# A minibinder against a Poecilia C-type lectin domain

Target, a C-type lectin domain-containing protein from Poecilia: GLFCNVCPLGWTWFQDRCYLFVGTELDWAEAEQYCISHGGNLASIHSQEEYAFIRNLIFHVAGNNRRAWVGGYDAVEEGTWQWSDGSRNDFTMWGSGEPNNLNTENCMEINVNEQDCVSDVVCDRNNAFICKRHP

Starting design, a 70-residue helical minibinder: QNFSPEEYQQRTNSFQLLLMIEEFREIMESGDREMAAEYLAEIRDYVARVDVLEEDLQEFRELAAEFENQ

Predicted starting complex, target first:
Amino acid sequence: GLFCNVCPLGWTWFQDRCYLFVGTELDWAEAEQYCISHGGNLASIHSQEEYAFIRNLIFHVAGNNRRAWVGGYDAVEEGTWQWSDGSRNDFTMWGSGEPNNLNTENCMEINVNEQDCVSDVVCDRNNAFICKRHP
Amino acid sequence: QNFSPEEYQQRTNSFQLLLMIEEFREIMESGDREMAAEYLAEIRDYVARVDVLEEDLQEFRELAAEFENQ
């Protein structure tokens, strides 16, 4: 068929990738392991369009702008942000004044305070999260 | 407000259905009735395999009926 073989059943297709919102709240490392066990990683974000899609997915599935983990972290070197899926860090999406956490083990959270805001937070916080995988 | 895992899955399936509905509308507007009929069949197969919110399923049914009455 024209559409039916792009993503596993239960995932949402966007631009050659599959996305899943998981409402179970886990710390960043546990969330990453969940995504890996399902064939993906915590979602990397590489464009405004991808970011807007992810926020729209969260809003429809959660019913609000639920705060969520994505794949960004700077635990190896403070201020040097990487994506857990190994993709290039080629898109800037930080909220005004962010990142502002002086902690060296920081992880990326979207929908901070249920707003369109991306921030660095301590990684042992429990959040819902977004997984991303190849078809 | 936290939904159950089953409710999250239903809402995820419904979001996917809404995206498919939007694509179906675009195909209808293009005038390509053969592609529209093929995509309608794909949406029918999809909704037969997953649980979606009733309001979204009803929106799909009404759209399908509209297409078939042309």

The site included a target helix bearing F53, N56, L57, H60 and V61, neighboring strands around T12 and F21, and loops carrying F3, L9 and R66. Binder helix 1 lay against the helix and strands, while helix 2 met target F3 and L9. All structures and shifts in binding were computed, with no measurement to confirm them.

Each mutant was built on the working design, meaning the best so far, and compared with it.

## Contacts along helices 1 and 2

Y8H left predicted affinity about the same and was not kept. On helix 1, binder Y8 had rested against target F21, G23 and V61 and hydrogen-bonded to R66. The smaller histidine retained only V61, and binder N2 also lost its bond to target R66. These contacts apparently contributed little on balance.

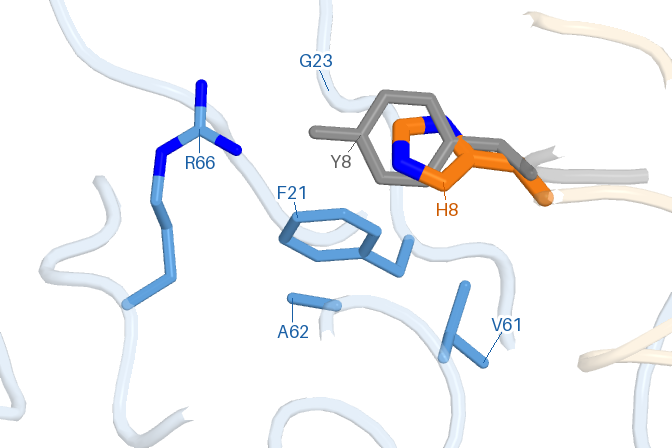
Y8H near target F21, G23, V61 and R66, with the old side chain gray, the new one orange and target residues blue. Dashes in these pictures mark polar contacts in a single prediction; the text goes by what most predictions agree on, which may be fewer bonds.

For E42L, on helix 2, the predicted effect was neutral. Leucine lay against target F3 as glutamate had, suggesting that this contact did not require a charge. The working design kept E42.

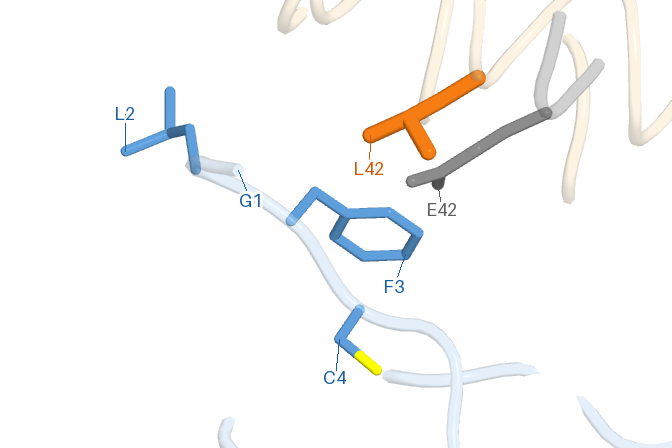
E42L beside target G1, L2, F3 and C4.

T12F with E42W was expected to hurt badly and was discarded. Binder T12, on helix 1, had only grazed target G10, T12 and V61, while binder E42 had leaned on target F3. The mutant could not be placed reliably on the target. Either large ring might have crowded the interface, but the pair could not show which.

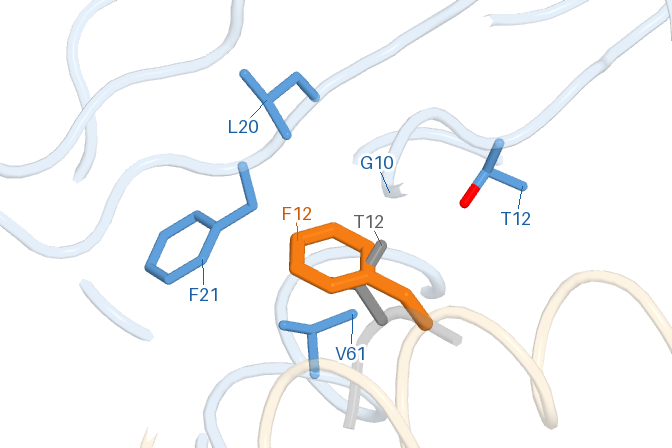
T12F among target G10, T12, L20, F21 and V61.

With R11M and E38F, predicted affinity decreased, and neither was kept. Binder R11, on helix 1, had touched target V61 and hydrogen-bonded to the backbone of H60 and V61. Methionine preserved only the packing. On helix 2, F38 reached target L2, where glutamate had made no lasting contact. The missing bonds were a plausible cause, though the changes were not separated.

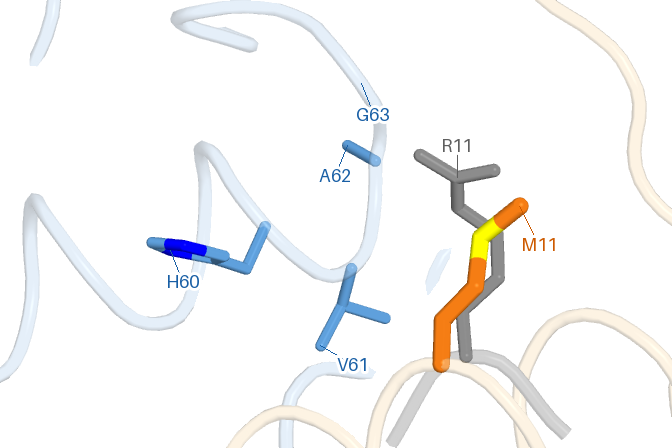
R11M near target H60, V61, A62 and G63.

Q16R together with Y39L had essentially no predicted effect, so the working design stood. On helix 1, binder Q16 had bonded to the backbone of target W13, and arginine bonded to that of W11 instead. On helix 2, leucine replaced tyrosine against target F3. Each contact had been exchanged for a similar one.

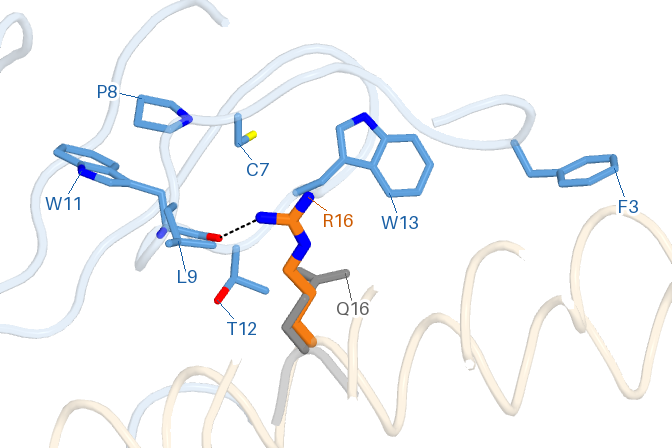
Q16R beside target W11, T12 and W13.

The predicted effect of R11M alone was negative, and it was rejected. Methionine again touched target V61 without bonding to the backbone, and binder N2 lost its bond to target R66. Carbonyl groups at the end of a helix often lack partners, and arginine is well suited to supply them. Losing that arrangement probably explained the decrease.

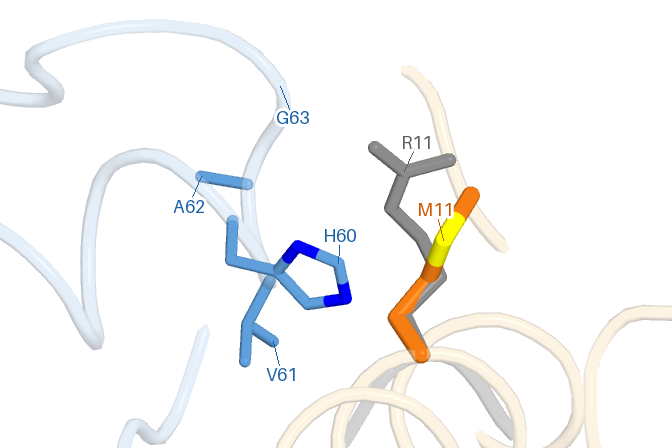
R11M alongside target H60 through G63.

N2Y plus Q16W brought no appreciable shift in predicted affinity and was set aside. In the binder's opening loop, Y2 lay against target R66, to which asparagine had hydrogen-bonded. Binder W16 covered target T12 and W13 but gave up the bond to the W13 backbone. Aromatic packing may have compensated for the polar contacts.

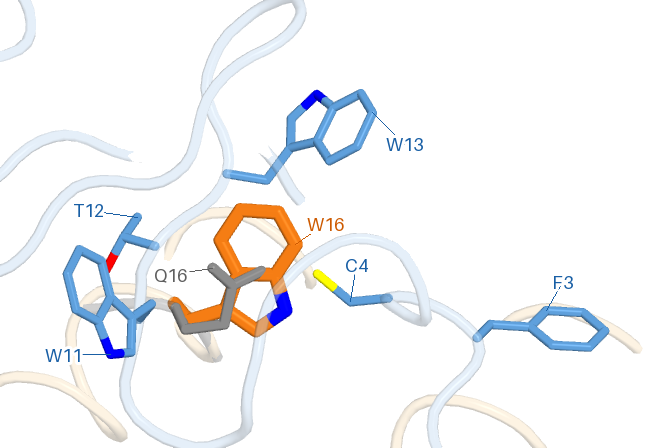
Q16W next to target W11, T12 and W13.

R11L sharply decreased predicted affinity and was dropped. Leucine cannot make the side-chain hydrogen bonds that binder R11 had made to the target H60 and V61 backbone. No dependable binding pose emerged, so there were no contacts to explain why it fared worse than methionine.

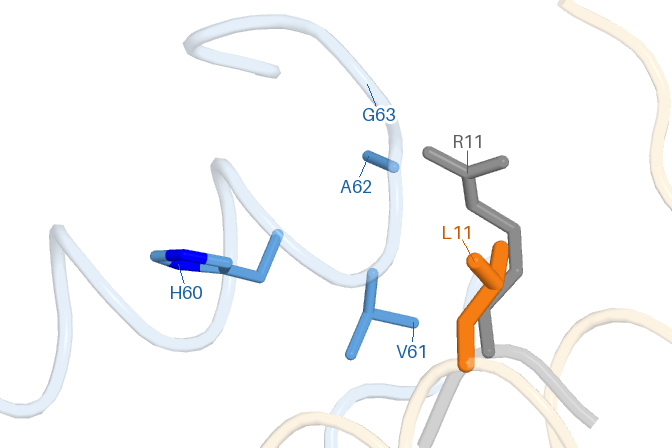
R11L near target H60, V61, A62 and G63.

## Around target F3 and L9

Y39Q was expected neither to help nor to hurt, and the tyrosine stayed. Binder Y39 had packed against target F3, whereas glutamine found no consistent partner. The ring contact therefore seemed dispensable.

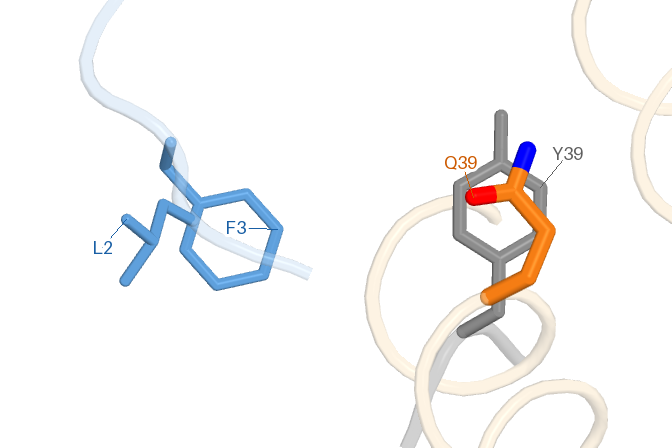
Y39Q beside target L2 and F3.

Y39K likewise left predicted affinity roughly level and was not adopted. Lysine also let go of target F3. Since leucine, glutamine and lysine had all been tolerated, binder position 39 appeared to ask little of its side chain.

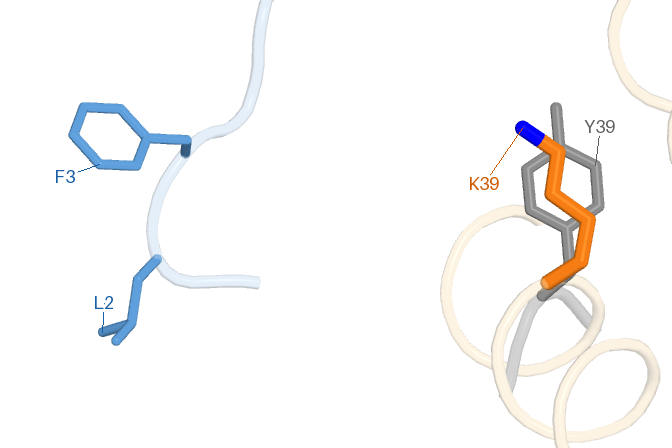
Y39K near target L2 and F3.

With E23K and R49Q, predicted affinity increased, and this mutant became the working design. On helix 1, binder E23 had lacked a regular partner, while lysine brushed target F3. On helix 2, binder R49 had only skimmed target L9, and glutamine settled against it. Binder I27 also gained contact with target F3, although binder N2 lost its bond to target R66. A closer fit around these hydrophobic loop residues may have helped, but neither change could take the credit alone.

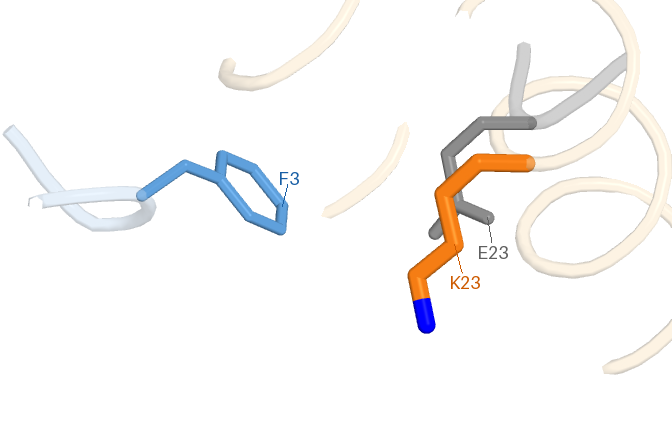
E23K beside target F3.

Q1V and L19K together were predicted to make little difference and were not carried forward. Binder Q1 had lightly touched target E25 and R66, and valine made no persistent contact. On helix 1, binder L19 had grazed target T12, W13 and F53; lysine's long carbon chain lay more fully against T12 and F53. Binder N2 regained its bond to target R66, yet these additions brought no net benefit.

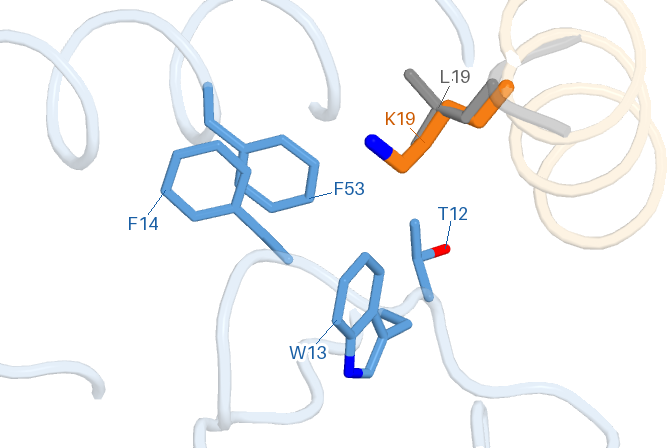
L19K near target T12, W13, F14 and F53.

The predicted effect of K23F with R61E was negligible, leaving the working design as it was. Binder F23 packed against target F3 more fully than lysine had, while position 61, on helix 3, made no sustained target contact with either side chain. Extra aromatic contact at target F3 showed no advantage in this pair.

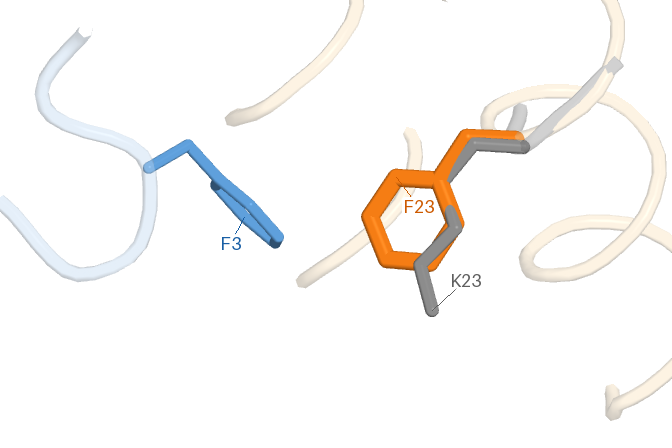
K23F next to target F3.

## Helix 1 near target V61 and the strands

Q1Y combined with R11K was expected to hurt and was rejected. Binder Y1 only brushed target R66. Binder K11 kept the positive charge and the contact with target V61, but lost the bonds to the H60 and V61 backbone. Binder E42 gained a bond to the target F3 backbone. Although lysine was not tested alone, the result agreed with the methionine and leucine mutants, suggesting that arginine's reach and hydrogen-bonding geometry mattered more than charge alone.

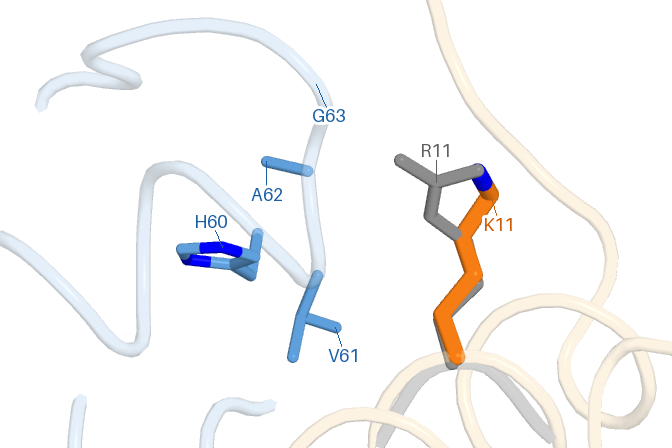
R11K beside target H60, V61, A62 and G63.

T12E had a positive predicted effect and joined the working design. Binder T12 had hardly reached target G10, T12 and V61. The longer glutamate packed against target L20 and V61 and hydrogen-bonded to target T12 and the F21 backbone. It seemed to suit a site of mixed character, with carbon atoms for the hydrophobic neighbors and a carboxylate able to accept bonds from a hydroxyl and a backbone amide.

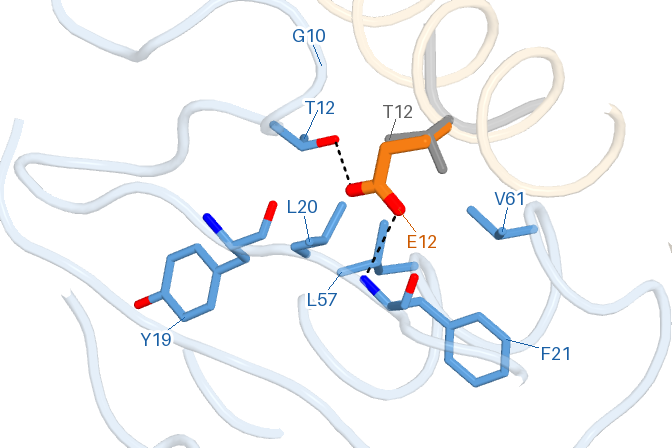
T12E among target T12, L20, F21 and V61.

## The target's N-terminal loop and adjoining strands

Predicted affinity decreased steeply with Q9R and E42D, and both were discarded. On helix 1, binder Q9 had bonded to the target G10 backbone, whereas arginine found no stable partner. Binder D42 kept glutamate's packing on target G1 and F3 and its bond to the L2 backbone, and added a bond to the F3 backbone. Binder M20 gained contact with target F3, but binder Y46 and Q49 both lost target L9. Weaker contact around target L9 and G10 may have been the cost, though it could not be assigned to either change.

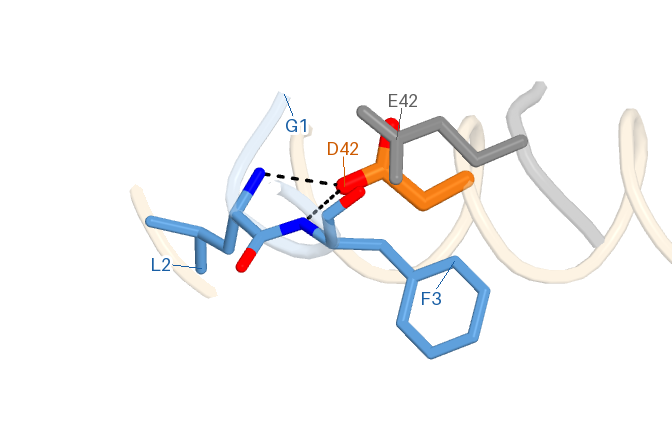
E42D beside target G1, L2 and F3.

E12V had a strongly negative predicted effect, so glutamate was retained. Valine touched target G10 and V61 but lost L20 and the bonds to target T12 and F21. Binder Y8 also lost target F21, G23 and R66. New packing of binder Q9 on target L9, and of binder L19 on target F53, did not compensate. The short, nonpolar side chain apparently could not replace glutamate's polar anchoring.

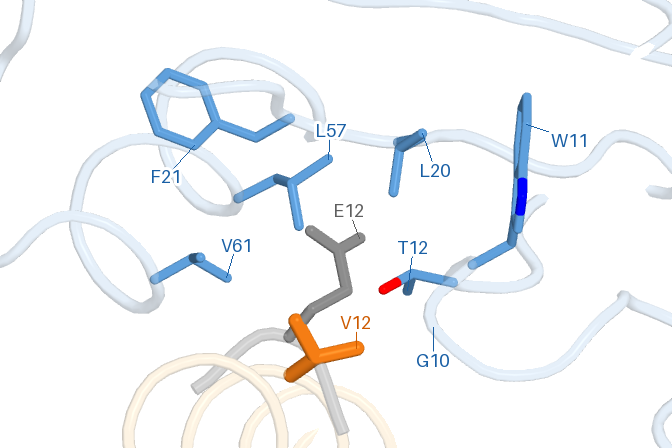
E12V near target G10, T12, L20, F21 and V61.

E12I was also expected to hurt greatly and was not kept. Isoleucine held only target V61, giving up L20 and the bonds to target T12 and F21. Here binder Y8 kept its contacts, which pointed to the loss of glutamate's own interactions as the problem shared with valine.

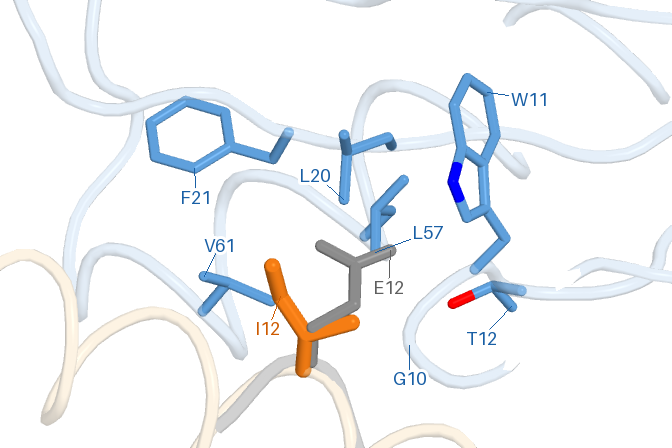
E12I among target T12, L20, F21 and V61.

M35K with Q49K left predicted affinity essentially unchanged and was not adopted. On helix 2, the lysines preserved the packing of binder M35 on target L2 and binder Q49 on target L9, while binder E42 gained contact with target C4. Lysine's carbon chain could apparently serve at both positions.

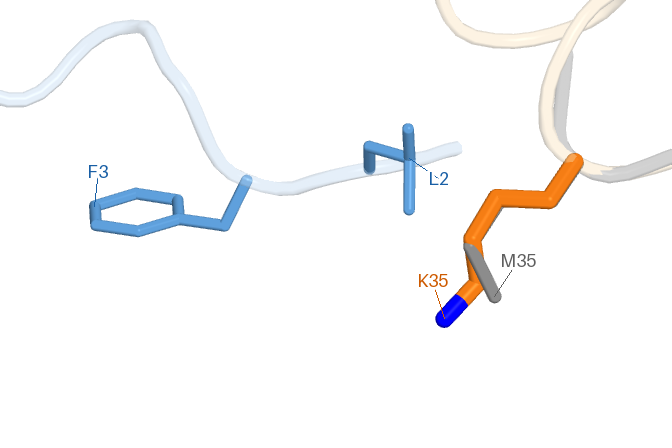
M35K beside target L2 and F3.

## The whole interface

The best design carried T12E, E23K and R49Q. Its predicted affinity was far higher than that of the starting design, and its interface was modelled with confidence.

Final design: QNFSPEEYQQRENSFQLLLMIEKFREIMESGDREMAAEYLAEIRDYVAQVDVLEEDLQEFRELAAEFENQ

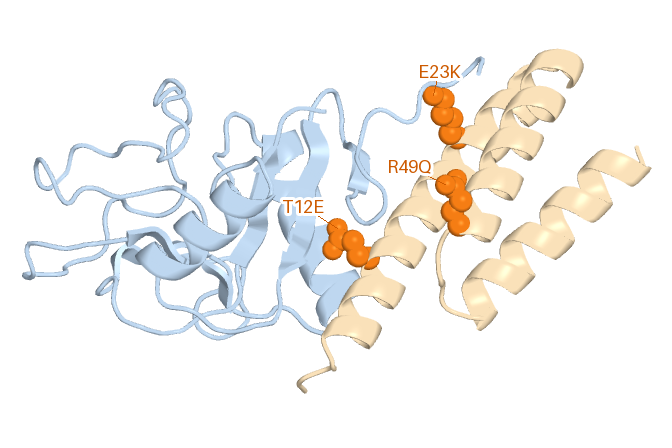
The final complex, with the target pale blue, the binder pale orange and side chains that differ from the start shown as orange spheres.

The predictions favored an interface centered on binder helix 1. Position 11 called for arginine, which bonded to the backbone of target H60 and V61. Position 12 called for glutamate, which reached target T12 and the F21 backbone while packing against L20 and V61. Beside them, binder F15 lay against target T12, F53, N56, L57 and H60; it looked like a hydrophobic anchor, but was never varied.

Around the target's N-terminal loop, the predictions favored K23 and Q49 as a pair, and were consistent with preserving contact at target L9 and G10 through binder Q9, Y46 and Q49. Binder positions 8, 16, 35 and 39 accepted other side chains, and added aromatic packing brought no clear predicted gain.

The clearest changes to avoid were nonpolar replacements for binder R11 or E12. The pairs T12F with E42W, Q1Y with R11K, and Q9R with E42D were also disfavored. Above all, the predictions favored long polar side chains that could lie against the target's hydrophobic surface and still reach its backbone with hydrogen bonds.